# Fitting a helical minibinder to arylmalonate decarboxylase

An arginine stands on one helix of arylmalonate decarboxylase from Alphaproteobacteria, a turn away from a phenylalanine. Our 88-residue minibinder lays its second and third helices against this pair. Every structure and outcome here is computed, with no experiment behind it.

Target: MAHEKIPPRARLGFIIPSSNRMAEPNIQRFAPDGVVPHFMRLRMTGPHAVALDDLLPRITDAAAILGDAKCDVTVLHCTGTSMSGGFGAERGVIDAIEGATGRPGLTTATCLMTALAALGARRLVFISESPEAGHGKKRDFMVEAGYDIVADRAACLAGSDESCVTPPAFWVDLAKQVAVPEAEAVFISCANIHAIDAIEEIEAALGCPVVTSNQVVLWHALRTAGINDALPGLGRLGAIAEAPAQAAE

Starting binder: SRFETIESMRDYIAEAREELAELEESEDDDESREREDELLDELEALLDRLEEAIKESGDEDRAELARLYWAAMRLYEAIKTLRLRRKQ

In silico complex, binder last:
Amino acid sequence: MAHEKIPPRARLGFIIPSSNRMAEPNIQRFAPDGVVPHFMRLRMTGPHAVALDDLLPRITDAAAILGDAKCDVTVLHCTGTSMSGGFGAERGVIDAIEGATGRPGLTTATCLMTALAALGARRLVFISESPEAGHGKKRDFMVEAGYDIVADRAACLAGSDESCVTPPAFWVDLAKQVAVPEAEAVFISCANIHAIDAIEEIEAALGCPVVTSNQVVLWHALRTAGINDALPGLGRLGAIAEAPAQAAE
Amino acid sequence: SRFETIESMRDYIAEAREELAELEESEDDDESREREDELLDELEALLDRLEEAIKESGDEDRAELARLYWAAMRLYEAIKTLRLRRKQ
């Protein structure tokens, strides 16, 4: 147990889907010494998926519970939910978290957009765990966000049970298959996969940065909390010490 | 009127970015807080205008408007973070 820092340098709150099995071990493993992640699990979507507006009271309550632990930053970390909303949805979530906690709020989408801005990446390879239809919706979100998807691939995994046991080598191989020379970054979507463990190997093979869902939320939450440590194992993004409020577009 | 064109929105974002850098280095006083509040109001108006413009845009302008939207969101988030940290 790593508890040699009293008080901790920061506490980070994450609201994750109840079916997610990978965000907790990924974030716990890569968090710097003295940073303590805390989690709330929500039943989000399934055969009875609801709109983000209908989830908002539950998000607010989960944020308040994380606020009781004095989390310095709280993230709604659900890649599918965050990417399915319209342009205004992110502000609504951020406002709800900040109202409930009195501390900064983030979403997976805002963390992703900030990470891509920090890398100066506009032309992307896009990979997701989803079947073709769900992949297409996520790709459409990225195109609507202003990115140029120069190549893409749906892994078509059968759901949470398959995704959480798909090994890092699968993502390395897939990224190599989809790679094109004009790509400025590779984005591998989904918080319930082992893609974080593939980052360095993919970057070495392709010569371009990789962003993954658990990586970007940890990175941005840390920078928002004022924790500027280099993050070994998290590729080029992990070496960027500050989020770029001031970066050129 | 201030946010009527892509050029005016881009210029505003550039100015707001410079002003944020100055505010991050300034003392936490009434003048700084007032300017931060004004920036938040202006950025909310800009974000609202960008959402509207994106819905009305043709394919030619949509990508640039979306990039301006996320640039404005990053500034909005940064100012909110500065304000929340200063209240602690």
């Amino acid at each position: 147990m790593a508890h040699e820092k009293i008080p901790p340098r920061a506490r980070l709150g994450f609201i994750i889907p109840s079916s997610n099995r990978m965000a907790e071990p990924n974030i716990q493993r890569f968090a710097p010494d003295g940073v303590v992640p805390h989690f709330m699990r929500l039943r989000m979507t399934g055969p009875h998926a609801v709109a983000l507006d209908d989830l908002l009271p539950r998000i607010t309550d989960a944020a308040a519970i994380l606020g009781d632990a004095k989390c310095d930053v709280t993230v709604l970390h659900c890649t599918g939910t965050s990417m399915s909303g319209g342009f205004g949805a992110e502000r609504g979530v951020i406002d709800a978290i900040e109202g409930a906690t009195g501390r900064p709020g983030l979403t997976t989408a805002t963390c992703l957009m900030t990470a891509l801005a920090a890398l100066g990446a506009r032309r992307l390879v896009f990979i997701s765990e989803s079947p073709e239809a769900g992949h297409g919706k996520k790709r459409d979100f990225m195109v609507e966000a202003g990115y140029d998807i120069v190549a893409d691939r749906a892994a078509c995994l059968a759901g949470s049970d398959e995704s959480c046991v798909t090994p890092p080598a699968f993502w390395v191989d897939l990224a190599k298959q989809v790679a094109v020379p004009e790509a400025e970054a590779v984005f591998i979507s989904c918080a319930n996969i082992h893609a974080i463990d593939a980052i360095e190997e993919i970057e070495a093979a392709l010569g371009c940065p990789v962003v993954t869902s658990n990586q970007v939320v940890l990175w941005h939450a840390l920078r928002t909390a004022g924790i500027n440590d280099a993050l070994p194992g998290l590729g080029r993004l992990g070496a960027i010490a500050e989020a770029p409020a001031q970066a050129a577009e | 009127s201030r946010f009527e064109t892509i050029e005016s929105m881009r210029d505003y974002i550039a100015e707001a970015r410079e002003e944020l850098a100055e505010l991050e280095e300034s003392e936490d006083d009434d003048e700084s807080r007032e300017r931060e509040d004004e920036l938040l109001d202006e950025l909310e108006a800009l974000l609202d205008r960008l959402e509207e413009a994106i819905k009305e845009s043709g394919d030619e302008d949509r990508a640039e408007l979306a990039r301006l939207y996320w640039a404005a969101m990053r500034l909005y988030e940064a100012i909110k973070t500065l304000r929340l940290r200063r209240k602690q």

The pair is the target's Arg91 and Phe87. Residues named here from 87 upward are the target's, and the rest are the binder's. A candidate's swaps carry forward only if it beats the running best. They come in sets, so none can take sole credit or blame.

## Around Phe87 and Arg91

Taken together, Arg17Asn, Arg67Pro and Tyr69Leu appear to strongly disfavor predicted binding. On helix 1, Asn17 gives up a salt bridge to target Glu249. On helix 3, Leu69 still meets Phe87 but loses the hydrogen bond to its backbone. Pro67 drops the bond to Gly146 and may strain the helix.

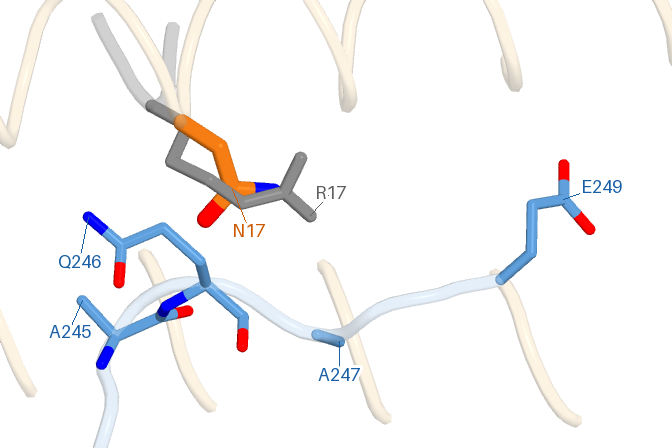
Arg17Asn near target Gln246 and Glu249, with the old side chain gray, the new one orange and target residues blue. Here and below, any dashes link polar atoms that lie close in one sampled model; the description keeps to bonds found in a majority of the models.

For binding to the target, Leu20Lys, Glu44Gln and Glu51Leu are predicted to be very harmful. The model cannot place this binder reliably. Leu20 and Glu44 only graze the target, but helix 2's Glu51 rests on Phe87 and pairs with Arg91's charge, which leucine cannot do.

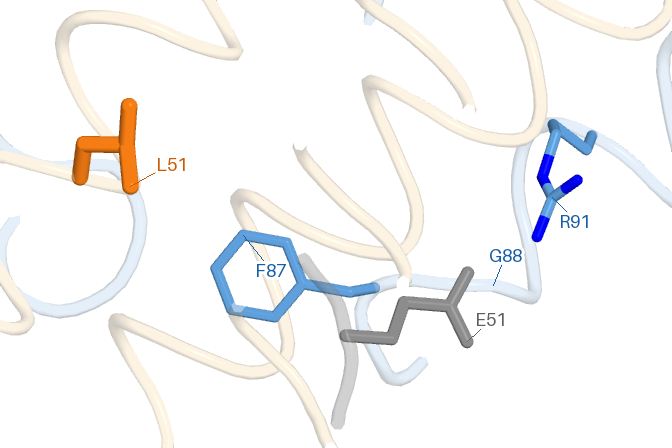
Glu51Leu overlaid on the earlier pose, beside target Phe87 and Arg91.

With Ala21Val, Asp48Thr and Tyr69Val, the binder is expected to associate far less readily than the running best. Neutral Thr48 loses the Arg91 salt bridge, and Val69 touches Phe87 without a hydrogen bond. The binder shifts, bringing helix 1 against that ring.

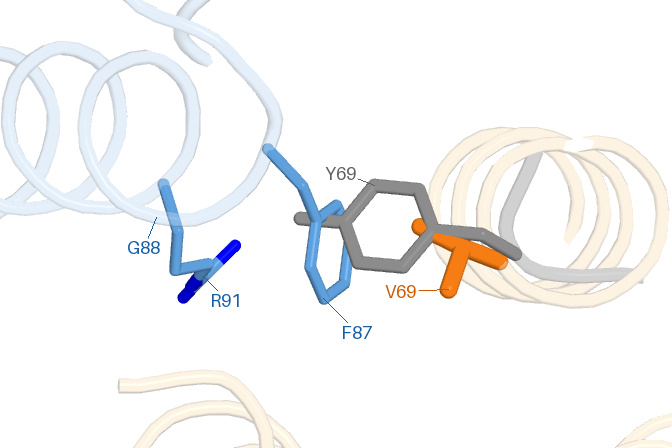
Tyr69Val beside target Phe87, Gly88 and Arg91.

## Along helix 3

If Met73Ala, Tyr76Gly and Thr81His go ahead, the running best remains the better predicted binder by far. Met73 and Tyr76 both lie against target Arg91, and their small replacements lose touch, probably leaving its long side chain poorly covered. His81 trades Pro104 for Thr224.

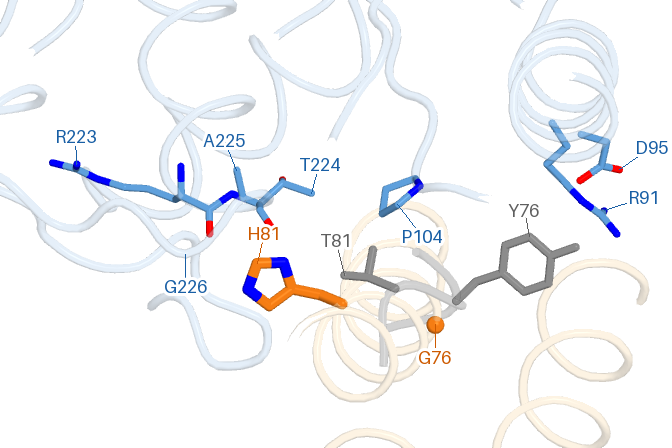
Thr81His and Tyr76Gly among target Arg91, Asp95, Pro104 and Thr224.

Leu47Ser, Ala71Val and Glu77Lys are likely a large setback. Lys77 keeps target Leu106 and adds Ile94 and a salt bridge to Glu98. However, helix 2's Ser47 exchanges greasy contact with Arg91 for a hydrogen bond, and Glu51's bridge to that arginine disappears. An attractive new charge pair does not guarantee a better interface.

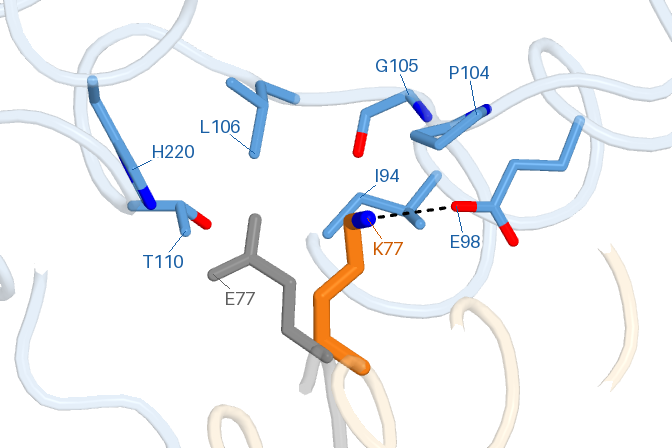
Glu77Lys near target Ile94, Glu98 and Leu106.

All told, the Ala63Glu, Leu75Lys and Leu84Val variant is predicted to bind much more weakly. Glu63 gains a salt bridge to target Arg122, while Lys75 stays peripheral. Near the end of helix 3, valine seems too short to reach Glu98, Arg103 and Pro104, where leucine nestles.

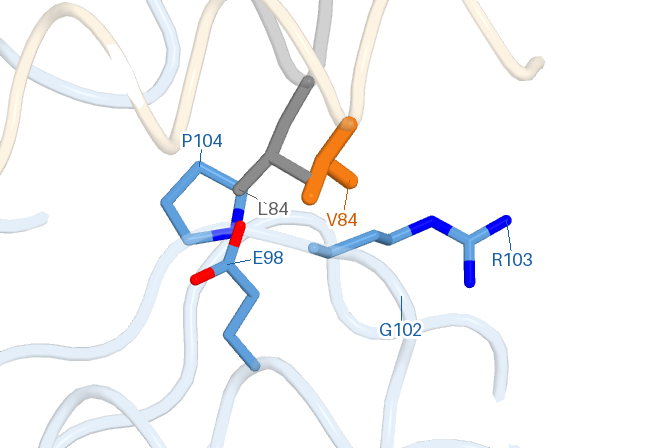
Leu84Val opposite target Glu98, Arg103 and Pro104.

## The edge by Glu144 and Ala145

As a set, Glu44Met, Ala63Pro and Ala66Glu appear to weigh heavily against predicted binding. No dependable pose emerges. Early in helix 3, Ala66 sits against target Phe87 and Ala145, a nonpolar spot that plausibly rejects a charge. Proline could also disturb the helix.

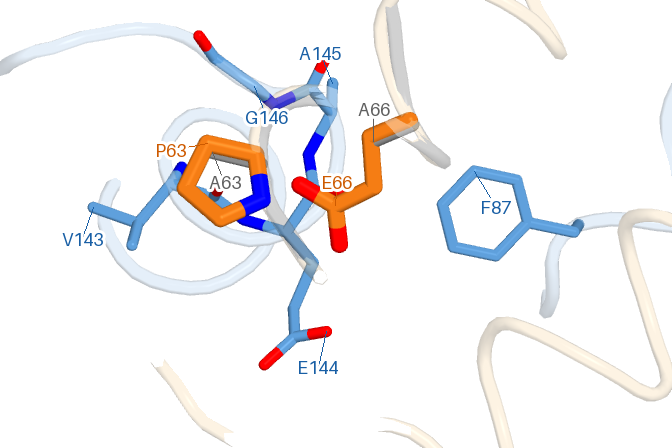
Ala66Glu and Ala63Pro overlaid on the earlier pose, near target Phe87, Ala145 and Gly146.

Arg62Tyr, Ala66Met and Lys80Ser do great harm to modelled binding. Tyr62 and Met66 settle against target Glu144, with position 66 leaving Phe87 and Ala145, perhaps for lack of room. Ser80 offers a hydrogen bond to Glu98 where lysine bridges both Asp95 and Glu98. The pose moves, and Leu47 and Asp48 let go of Arg91.

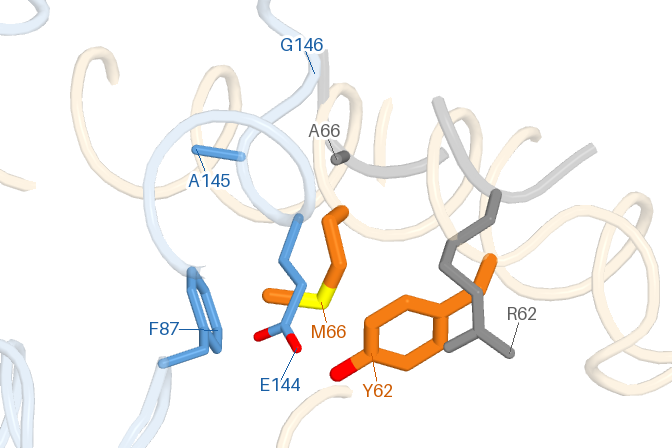
Ala66Met and Arg62Tyr near target Phe87, Glu144 and Ala145.

## Leu106 and the flanking loops

The Glu24Val, Glu77Trp and Arg85Asn variant is expected to associate less readily than the running best. Trp77 extends from target Leu106 to His220 and Thr224, and Asn85 preserves the bond to Thr224's backbone. The visible cost is on helix 1, where Val24 cannot hydrogen-bond to Gln246.

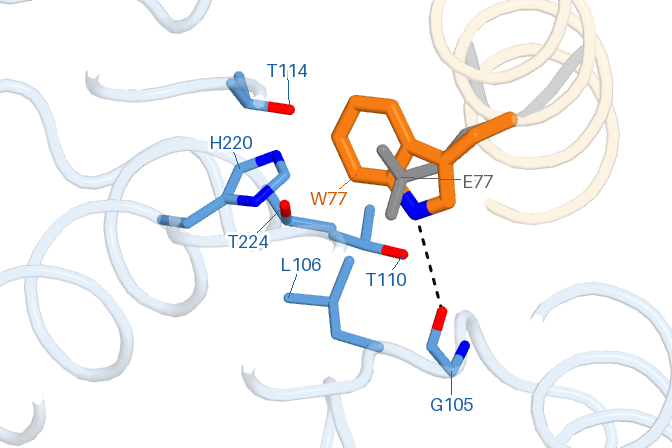
Glu77Trp among target Leu106, His220 and Thr224.

Should Leu20Met, Leu75Met and Leu84Glu go ahead, the running best stays far in front in predicted binding. Both methionines merely brush target Ala245. Glu84 keeps Pro104 and forms a salt bridge with Arg103, but no longer lies against Glu98. Together with the valine result, this suggests the spot prefers leucine's nonpolar reach.

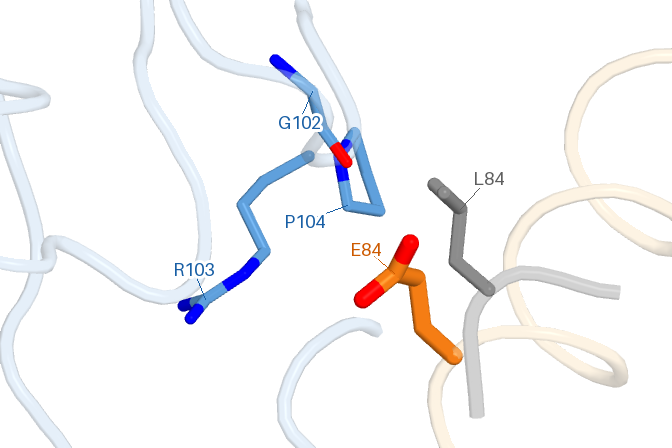
Leu84Glu by target Arg103 and Pro104, with the old binder overlaid on the new pose.

Arg67Glu, Thr81Val and Arg85Gln are likely a setback. Glu67 turns a like-charge encounter with target Arg122 into a salt bridge, but sacrifices the hydrogen bond to Gly146's backbone. Val81 keeps Pro104, while Gln85 releases Thr224. The lost backbone bonds may outweigh the improved charge match.

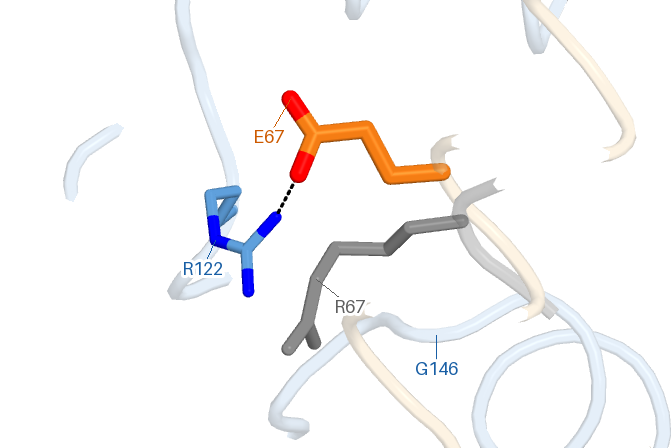
Arg67Glu beside target Arg122 and Gly146.

## Where helices 2 and 3 meet the target

Overall, the Glu44Asn, Ala63Ser and Tyr69Ala variant is computed to bind far more weakly. Its placement is too uncertain to read contacts from. Positions 44 and 63 start with only glancing contact, so removing Tyr69's ring and hydrogen bond from target Phe87 is a reasonable suspect.

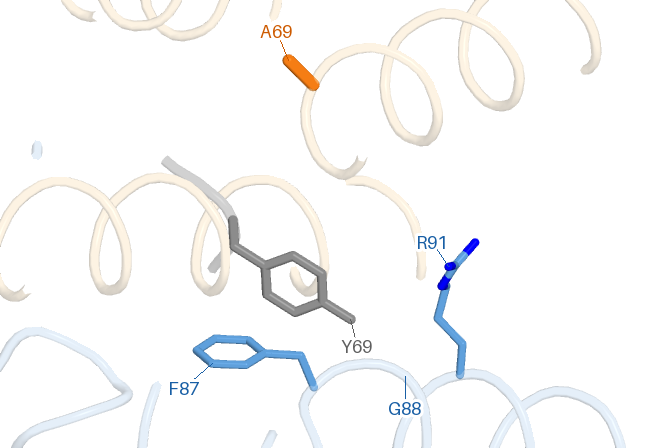
Tyr69Ala overlaid on the earlier pose, beside target Phe87 and Arg91.

In combination, Glu51Asp, Ala66Ser and Lys80Glu appear to sharply disfavor predicted binding. Ser66 retains alanine's contacts and adds a bond to target Glu144's backbone. The shorter Asp51 bonds to Gly88's backbone but misses Phe87 and Arg91. Glu80 replaces attraction to the target's acids with likely repulsion from Glu98.

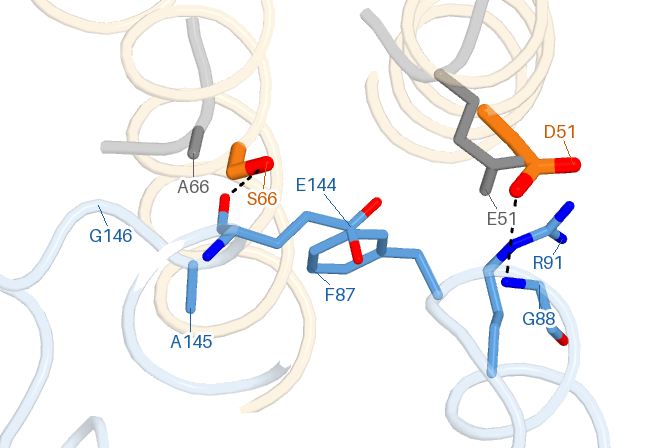
Ala66Ser and Glu51Asp near target Phe87, Gly88, Arg91 and Glu144.

For modelled binding, Glu44Lys, Tyr69Leu and Tyr76Leu are very damaging. The model finds no convincing arrangement. The swaps strip the aromatic rings that face target Phe87 and Arg91 and put a positive charge near the arginine, any of which could contribute.

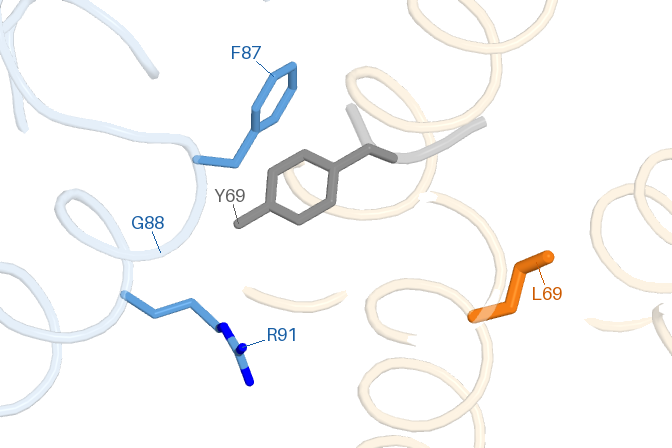
Tyr69Leu overlaid on the earlier pose, near target Phe87 and Arg91.

With Glu51Lys, Arg67Gly and Tyr76Lys, predicted association falls far below that of the running best. Both lysines lose their predecessors' hold on target Arg91, consistent with like charges keeping apart. Gly67 has no side chain to reach Arg122 or Gly146.

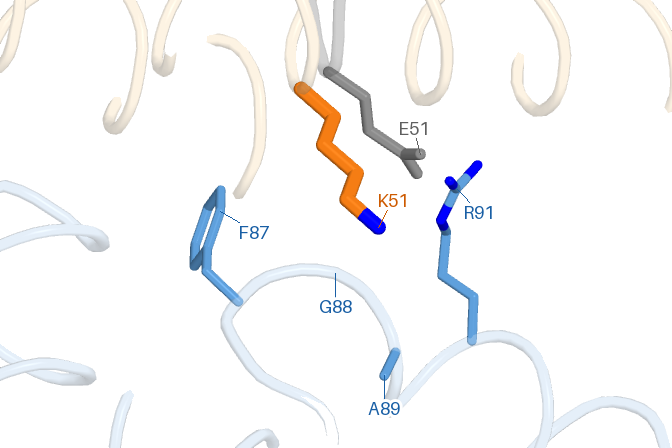
Glu51Lys near target Phe87, Gly88 and Arg91.

## From Arg91 to Thr224

If Glu44Asp, Tyr76Trp and Arg85His go ahead, the running best is predicted to be outperformed. Where helix 2's Glu44 only skims target Arg91, Asp44 makes a salt bridge and a backbone hydrogen bond. Trp76 keeps Arg91 and spreads its larger ring onto Ile94 and Asp95. His85 only brushes Pro104 and Thr224, so the gain plausibly comes from closer enclosure of the arginine. All three swaps carry forward.

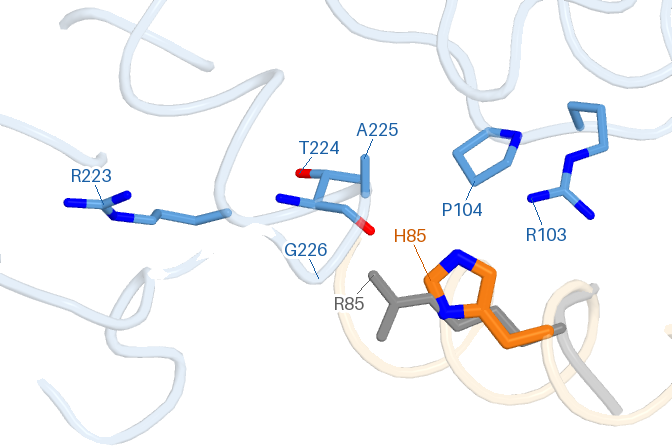
Arg85His near target Pro104 and Thr224.

Added to that design, Glu36Ser, Arg62Lys and Glu77Val are likely an improvement. Positions 36 and 62 make no lasting target contact before or after. In the running best, Glu77 leans on Leu106 and hydrogen-bonds to Thr110 and His220, whereas Val77 only grazes Ile94, Leu106 and Thr110. Elsewhere, Tyr69 regains its bond to Phe87's backbone while other contacts lapse. The contacts do not clearly explain the gain. These swaps also carry forward.

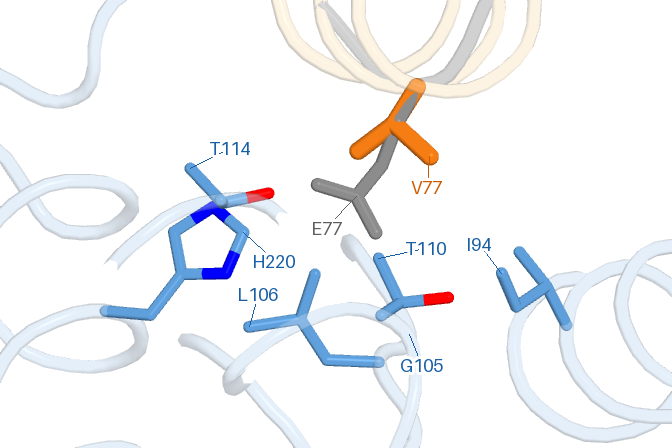
Glu77Val among target Ile94, Leu106, Thr110 and His220.

## What this target wants

The best design combines Glu36Ser, Glu44Asp, Arg62Lys, Tyr76Trp, Glu77Val and Arg85His. Its interface is modelled with confidence, and its predicted binding is far better than the starting binder's.

Final binder: SRFETIESMRDYIAEAREELAELEESEDDDESRERSDELLDELDALLDRLEEAIKESGDEDKAELARLYWAAMRLWVAIKTLRLHRKQ

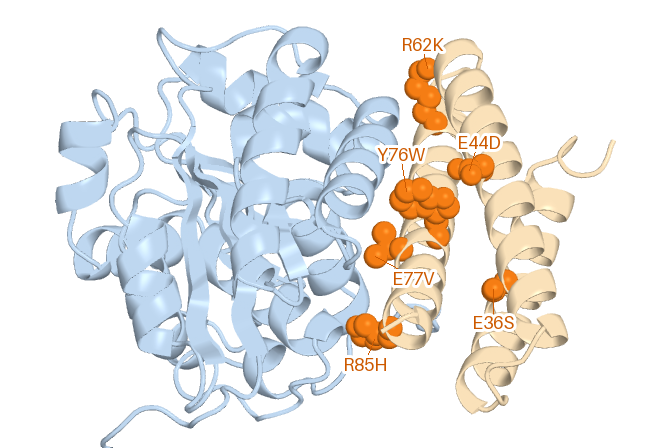
The final complex, with the target pale blue, the binder pale orange and changed side chains as orange spheres.

The predictions favor surrounding target Arg91 with acids at binder positions 44, 48 and 51, and with bulky nonpolar side chains from Leu47, Met73 and Trp76. Around target Phe87 they favor Ile54, a small Ala66 and the aromatic Tyr69 and Trp70, though Ile54 and Trp70 are never varied.

Farther out, they favor Lys80 facing target Asp95 and Glu98, Leu84 against Arg103 and Pro104, and Arg67 bonding to Gly146's backbone. Helix 1 holds target Gln246 through Arg17 and Glu24. At position 77, a small valine is compatible with the best result.

With the caution that no swap is tested alone, the predictions argue against positive charges facing Arg91, smaller side chains at 69 and 76, bulk at 66, an acid at 80 and proline in helix 3. They also discourage trading established packing or backbone bonds for a salt bridge at the rim.